Reading an antibody interface with plastocyanin

The starting design was an antibody Fv that sat against a patch made mostly of loops on plastocyanin from Hyphomicrobiales.

Target sequence: MTGALLVTGVQATGHLVSQKGRAFQPGSLTIQRGETVVIVNDDSDLLHHLYVESEAFSYDSGDQVPGSRTAVTFPQTGMFQVLCGIHPKMKLNVRVN

Starting design: VH: QVQLQESGPGLVKPSETLSLTCTVSGFSESGYSDHWVRQAPGKGLEWLGVIYSSGYTAYNTPFTSRLTISVDTSKNQFSLKLSSVTAADTAVYYCARSSFNSDTHWGQGTLVTVSS VL: EIVLTQSPDFQSVTPKEKVTITCRASQSVERMLHWYQQKPDQSPKLLIKHASTLASGIPSRFSGSGSGTDFTLTINSLEAEDAATYYCQQTVTVPATFGQGTKLEIK

Structure prediction before any mutation:
């Protein structure tokens, strides 16, 4: 009847965002409350500096060296901007349901 | 109050390795970076390299084959080794510690002379 | 590699005058441009961080402006103790780079 479940080999994939070309890729995403986004600095010679400032919570990564991975957990629902303190045009829009 | 102090031999023979240590006191932040900068007599400042508290290192391009920066967190120290020195490596060597949200702190500098 | 070019290389100045030093970057450094003062036989001293923010303990006669590629350090009403060499530094890349320096003398 249902004996052969296809296991697709799905690891729980986190939400991965790249910092490359002084931009977040993707530039927006939607997640559930309490989920984590992992941001990777894929710019080989640039520092980045990730931060979030809002009434609900704040986060500051310090310097993000090339190749670093930064995990940000979003504890509340809403719309948030993830910004770079070095490159002010870099914005990631995160909707948290 | 934050203090940095360089230490090591002031005279190094050509072809040998220049070795310096910077001792840091009074610094309480995490997420910092440790830098070496030098200044040849009568010349400008030259950035040599960095080690972050995470262990990440980067070196200025002319030094990538000769320079090693390391850290000893148990002693609040970071170190420079520059191999195969010549007279062109004669300079005052400075150590410095930075973080994004605070001022950079500098050591007093130490003169290293490369001479037979 | 980001090259920082300062102007002038040297300036002889009179006390109480306004002094302007410029730093031009070969590509954008955003606001990650810092100014240092260095007196003979001393370590560099941070004056301005992030283009325009005074470092702790720096007199208000020092100011900085600019973003992107063009930056200015201004000394309002120069004092004799301001005779020194001034350097700009960028920290948008790793490693950082310095400008070649600007020497100010009092005359």
């Amino acid at each position: 009847m249902t004996g052969a479940l296809l296991v697709t080999g799905v690891q729980a994939t986190g939400h991965l965002v790249s910092q490359k070309g002084r931009a977040f890729q993707p530039g927006s995403l939607t997640i559930q409350r309490g989920e984590t986004v992992v941001i990777v600095n894929d710019d080989s010679d640039l520092l980045h500096h990730l931060y979030v400032e809002s009434e609900a919570f704040s986060y500051d990564s310090g310097d993000q060296v090339p190749g670093s991975r930064t995990a940000v957990t979003f504890p509340q629902t809403g719309m948030f901007q993830v910004l770079c303190g070095i490159h002010p045009k870099m914005k990631l829009n995160v909707r948290v349901n | 109050q934050v203090q940095l102090q360089e230490s090591g031999p002031g005279l190094v023979k050509p072809s040998e390795t220049l070795s310096l240590t910077c001792t840091v006191s009074g610094f309480s932040e995490s997420g910092y970076s440790d830098h070496w900068v030098r200044q040849a007599p009568g010349k400008g400042l030259e950035w040599l390299g960095v080690i972050y508290s995470s262990g990440y290192t980067a070196y200025n391009t002319p030094f990538t084959s000769r320079l090693t920066i390391s850290v000893d967190t148990s002693k609040n120290q970071f170190s420079l080794k520059l191999s195969s020195v010549t007279a062109a490596d004669t300079a005052v060597y400075y150590c410095a510690r930075s973080s994004f949200n605070s001022d950079t702190h500098w050591g007093q500098g130490t003169l290293v002379t490369v001479s037979s | 590699e980001i090259v920082l070019t300062q102007s002038p290389d040297f300036q002889s100045v009179t006390p109480k005058e306004k002094v302007t030093i410029t730093c031009r970057a070969s590509q954008s450094v955003e606001r990650m441009l810092h100014w240092y003062q260095q007196k003979p036989d001393q370590s560099p001293k941070l004056l301005i961080k992030h283009a325009s923010t005074l470092a702790s303990g720096i007199p208000s006669r020092f100011s900085g402006s600019g973003s992107g590629t063009d930056f200015t350090l201004t000394i309002n009403s120069l004092e004799a103790e301001d005779a020194a060499t001034y350097y700009c530094q960028q920290t948008v890349t790793v490693p950082a780079t310095f400008g070649q320096g600007t020497k100010l003398e009092i005359k």

Residues are numbered sequentially along each chain, without a standard antibody scheme. Every structure and binding outcome here was computed, and nothing was measured.

In CDR-H2, heavy-chain Y52 packed against target D63 and V65, and heavy-chain Y56 against target V65 and P66. Heavy-chain F100, in CDR-H3, rested on target H49. In CDR-L1, light-chain E30 lay against target I86 and H87, with light-chain M32 also meeting I86. CDR-L3 made backbone-to-backbone hydrogen bonds, from light-chain V92 to target L47 and from light-chain V94 to target D45. That V94 also packed against target L47.

Step 1 introduced heavy-chain G31->D, which sharply lowered predicted binding. This CDR-H1 glycine had no stable target contact, and the variant could not be placed with confidence, so the contacts did not explain the loss. The starting design remained the parent sequence, meaning the best design so far.

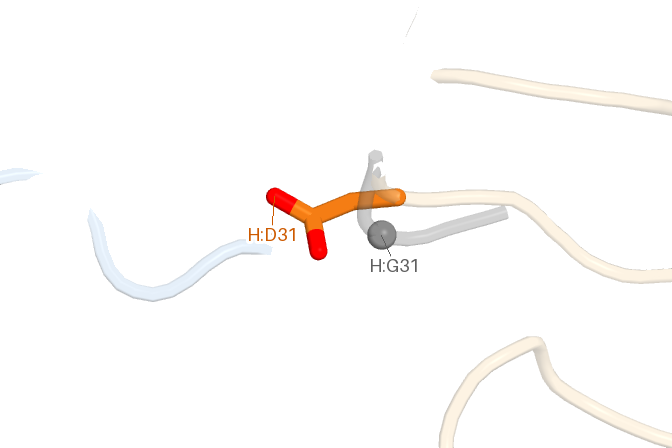
Heavy-chain G31->D is overlaid on the parent pose, with the old side chain gray and the new one orange; target residues, blue in these close-ups, are too distant to appear here. The close-ups each come from a single predicted structure, whose polar contacts are dashed; the text follows the consensus of the predictions, so the two can differ.

With the parent sequence as the baseline, heavy-chain F100->H and light-chain V92->L in step 2 greatly reduced predicted affinity. Histidine offered a smaller, more polar ring to target H49, while leucine added bulk where the backbone bonded to target L47. No reliable pose emerged, and either mutation could have been responsible. Both were dropped.

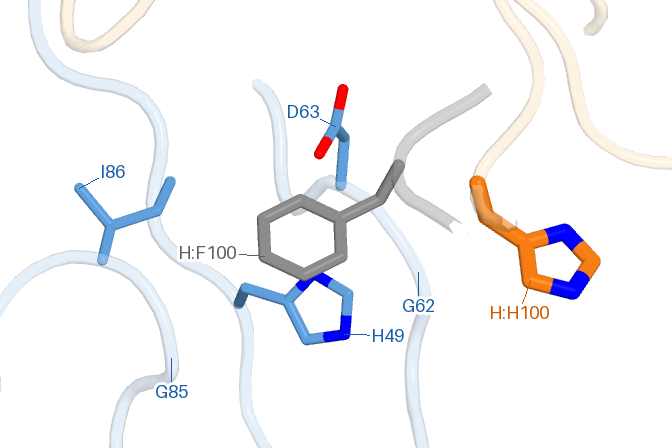
Heavy-chain F100->H is overlaid on the parent pose beside target H49, G62, D63, G85 and I86.

For light-chain E30->N in step 3, the computed binding verdict was strongly unfavorable. Glutamate had lain against target I86 and H87. The shorter, uncharged asparagine may have been unable to reach them, although the variant's placement was too uncertain to tell. Glutamate stayed.

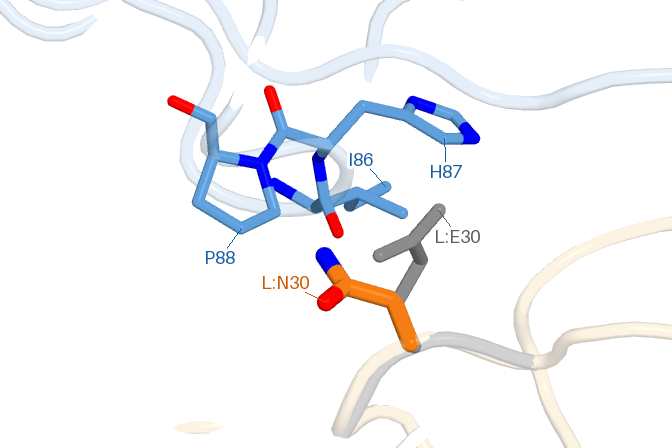
Light-chain E30->N is overlaid on the parent pose beside target I86, H87 and P88.

Step 4 was light-chain E30->R; relative to the parent sequence, predicted binding deteriorated severely. Again there was no dependable pose, and the mutation was discarded. Arginine has ample length, so reach alone could not account for both results. Both replacements removed a negative charge, suggesting that glutamate's charge or particular shape mattered.

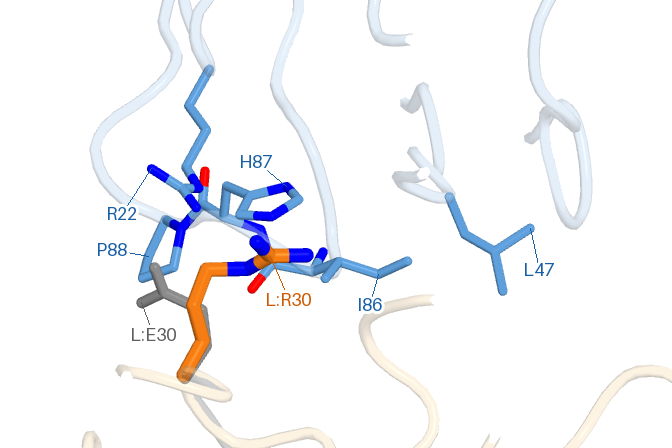
Light-chain E30->R is overlaid on the parent pose beside target R22, L47, I86, H87 and P88.

The step 5 variant, light-chain M32->D with light-chain T93->E, showed much poorer modelled binding. Methionine had packed against target I86, and threonine had grazed target D45 and L46. Placing one carboxylate by an isoleucine and another by an aspartate could both have been costly, but the effects were not separated and the pose was uncertain. Neither mutation was kept.

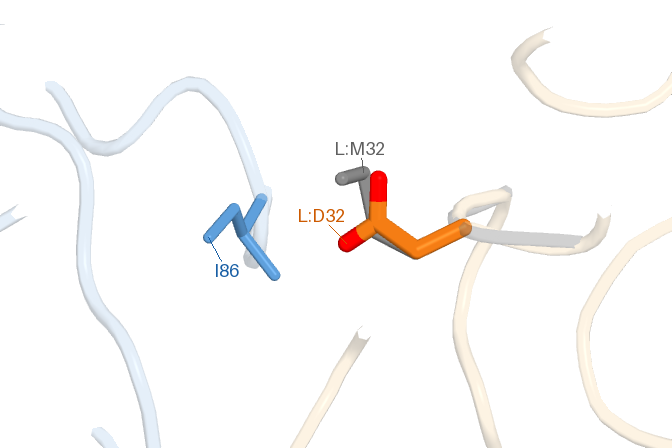
Light-chain M32->D is overlaid on the parent pose beside target I86.

Introducing light-chain V94->K in step 6 lowered predicted binding. Valine had combined a backbone bond to target D45 with packing against target L47. A long, charged lysine may have fitted this spot poorly despite the nearby acid, though no trustworthy pose was available to check. The parent sequence stood.

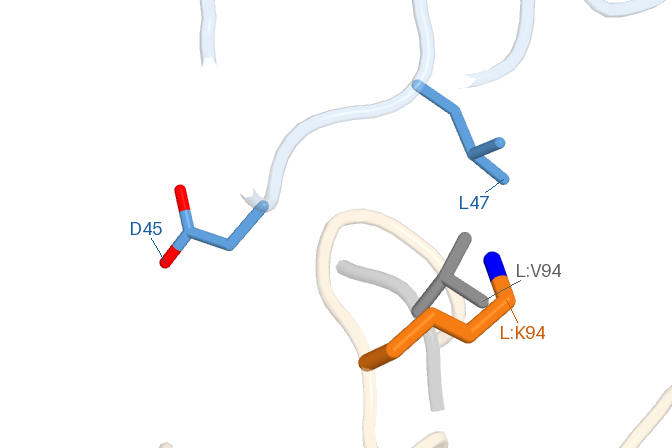
Light-chain V94->K is overlaid on the parent pose beside target D45 and L47.

Against the same baseline, light-chain P95->H in step 7 raised predicted affinity. This CDR-L3 proline had made no lasting target contact, whereas histidine hydrogen-bonded to target D45. Elsewhere, heavy-chain Y52 gained packing with target L47 and heavy-chain F100 with target G85, while light-chain E30 lost its packing with target I86. The benefit plausibly came from giving the aspartate a polar partner, along with this resettling. The variant became the parent sequence.

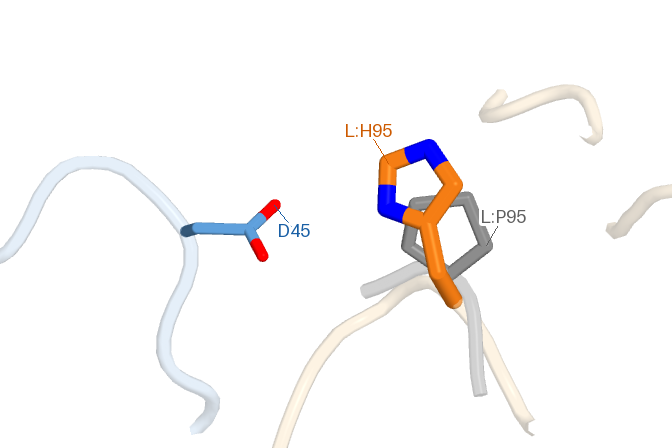
Light-chain P95->H is shown with target D45.

For heavy-chain N101->Y in step 8, the computed binding verdict was favorable. In the parent sequence, this CDR-H3 asparagine hydrogen-bonded to target D60, which lies on a strand. Tyrosine also bonded to that aspartate and packed against it too, so its ring probably added useful surface without sacrificing the polar contact. The mutation was carried forward.

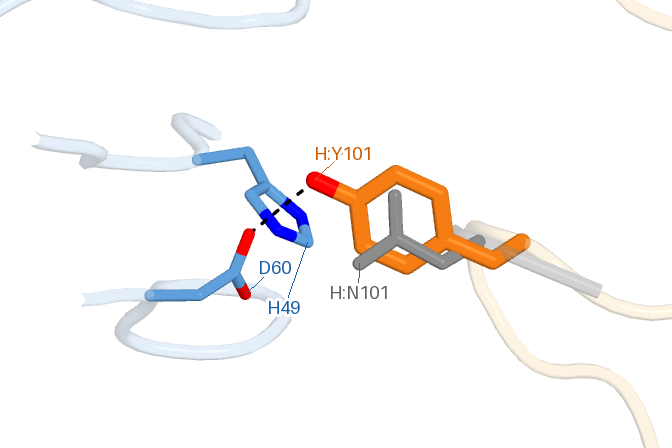
Heavy-chain N101->Y is shown with target H49 and D60.

Step 9 paired heavy-chain Y52->F with heavy-chain Y101->S; relative to the parent sequence, predicted binding deteriorated. Phenylalanine preserved the packing with target L47 and V65 and also met target D63, but serine had no consistent target contact. Losing the hold on target D60 seemed the likelier cause, although the missing hydroxyl at heavy-chain position 52 could have contributed. Both tyrosines were retained.

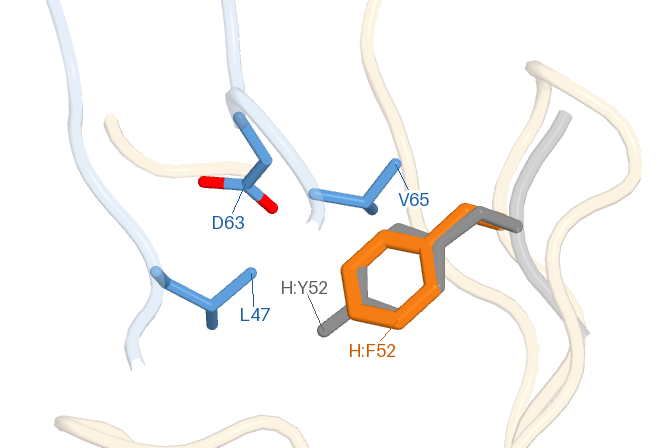
Heavy-chain Y52->F is shown with target L47, D63 and V65.

The heavy-chain S28->T variant in step 10 showed essentially unchanged modelled binding. Neither residue at this CDR-H1 position engaged the target steadily, so the extra methyl group presumably had little to act on. The parent sequence kept its serine.

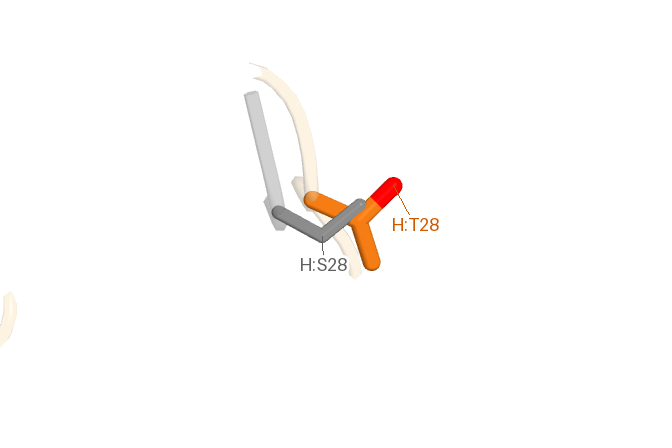
Heavy-chain S28->T is shown with no target residue near enough to draw.

Introducing heavy-chain Y52->V in step 11 weakened predicted binding. Tyrosine had spanned target L47 and V65, while valine reached only V65. Hydrophobic character alone appeared insufficient when the side chain was too short to cover both partners, and the mutation was set aside.

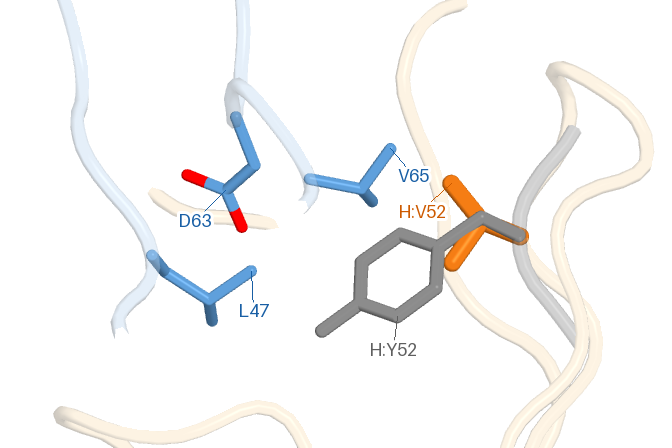
Heavy-chain Y52->V is shown with target L47, D63 and V65.

With the parent sequence as the baseline, heavy-chain Y101->R in step 12 lowered predicted affinity. Arginine formed a salt bridge with target D60 in place of tyrosine's hydrogen bond and packing. A surface salt bridge must pay for displacing water and ordering a flexible side chain, which may explain why it did not match the ring. Tyrosine stayed.

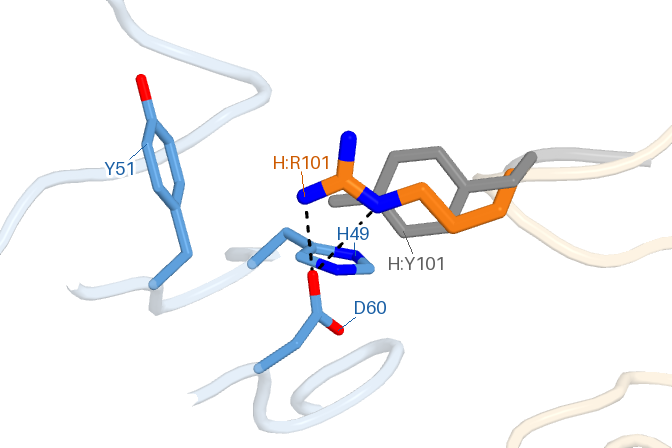
Heavy-chain Y101->R is shown with target H49, Y51 and D60.

For heavy-chain Y52->K together with heavy-chain Y101->N in step 13, the computed binding verdict was strongly unfavorable. Lysine made a salt bridge with target D63 and still met target V65, but lost target L47. Asparagine did not recover its earlier bond to target D60. The new charge pair apparently could not offset the removal of both rings, and the variant was rejected.

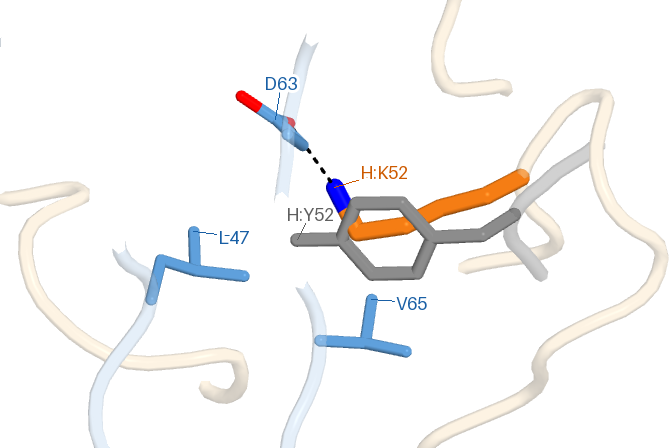
Heavy-chain Y52->K is shown with target L47, D63 and V65.

Step 14 was light-chain V94->N; relative to the parent sequence, predicted binding stayed about the same. Valine by then packed against target L47 and P66, and asparagine exchanged those contacts for packing with target D45. The backbone bond to that aspartate survived, which may be why this mutation was tolerated. Valine remained in the parent sequence.

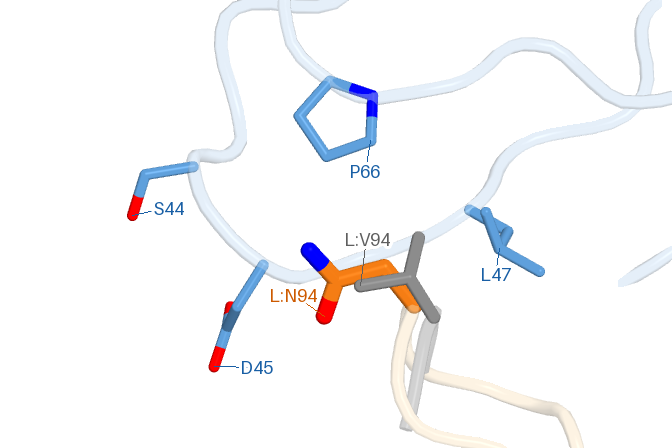
Light-chain V94->N is shown with target S44, D45, L47 and P66.

The step 15 variant, heavy-chain G31->D with light-chain T91->S, showed better modelled binding. Where glycine had made no stable contact, aspartate packed against target G62 and hydrogen-bonded to the backbone of target D63, despite lying near that residue's negative charge. The CDR-L3 serine, like the threonine before it, only brushed target L47. Both mutations were carried forward, and neither could be credited alone. The same aspartate had fared badly in step 1, so its effect seemed to depend on the accompanying serine, the mutations adopted in between, or both.

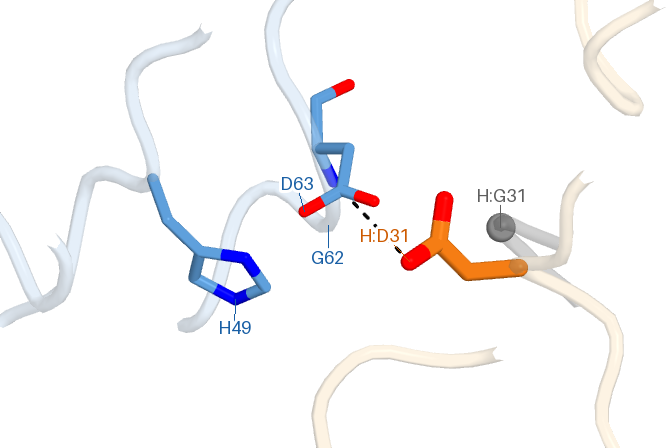
Heavy-chain G31->D is shown with target H49, G62 and D63.

Introducing heavy-chain S98->W in step 16 left predicted binding roughly intact. Although this position lay in CDR-H3, neither serine nor the much larger tryptophan held any contact with the target. The added surface apparently found no partner, and it was not adopted.

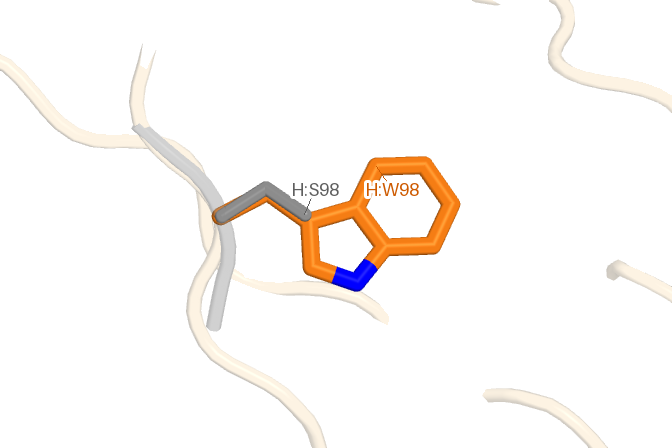
Heavy-chain S98->W is shown with no target residue near enough to draw.

Compared with the parent sequence, heavy-chain D31->E and heavy-chain Y56->F in step 17 lowered predicted affinity. Glutamate lost the bond to the target D63 backbone and only grazed target G62, while phenylalanine kept tyrosine's packing with target V65 and P66. This pointed to the longer acid fitting poorly, though a role for the lost hydroxyl could not be excluded. Both mutations were dropped.

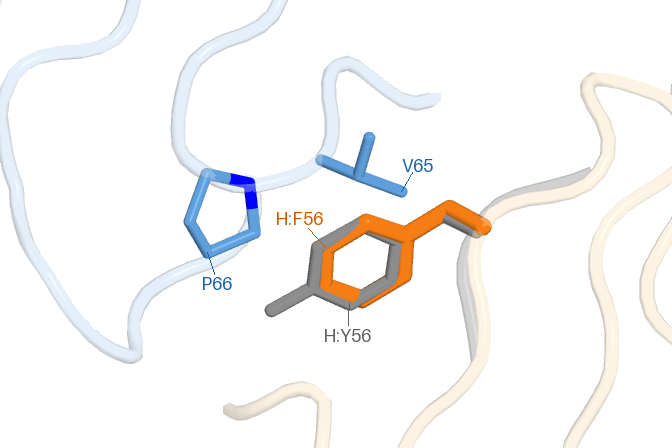
Heavy-chain Y56->F is shown with target V65 and P66.

The best design overall was the one from step 15, carrying heavy-chain G31->D and N101->Y with light-chain T91->S and P95->H. It was predicted to bind far better than the starting design, and its interface was modelled with confidence.

Final design: VH: QVQLQESGPGLVKPSETLSLTCTVSGFSESDYSDHWVRQAPGKGLEWLGVIYSSGYTAYNTPFTSRLTISVDTSKNQFSLKLSSVTAADTAVYYCARSSFYSDTHWGQGTLVTVSS VL: EIVLTQSPDFQSVTPKEKVTITCRASQSVERMLHWYQQKPDQSPKLLIKHASTLASGIPSRFSGSGSGTDFTLTINSLEAEDAATYYCQQSVTVHATFGQGTKLEIK

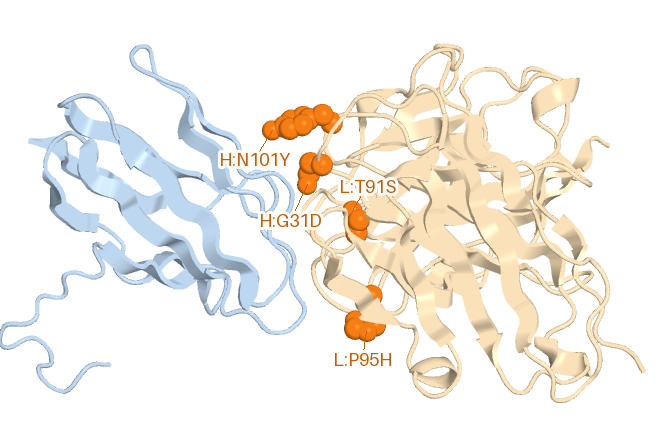
The whole final complex is shown with the target pale blue, the binder pale orange and the side chains that differ from the start as orange spheres.

Taken together, the predictions favored a binder that covered this target's nonpolar loop residues with aromatic and other hydrophobic side chains. Heavy-chain Y52 spanned target L47 and V65, heavy-chain Y56 covered target V65 and P66, heavy-chain F100 met target H49, G85 and I86, and light-chain M32 also rested on I86. Beside target H87, light-chain E30 was preferred to either replacement tried. The backbones of light-chain V92 and V94 bonded to target L47 and D45, and the latter position accepted a compact valine or asparagine.

At the target's acids, the predictions favored well-placed hydrogen bonds: light-chain H95 to target D45, heavy-chain Y101 with its added packing to target D60, and, in the final sequence alongside light-chain S91, heavy-chain D31 to the backbone of target D63. They argued against giving up the rings at heavy-chain positions 52 and 101, against adding acids at light-chain positions 32 and 93 together, and against choosing lysine or arginine merely because a target aspartate lay nearby.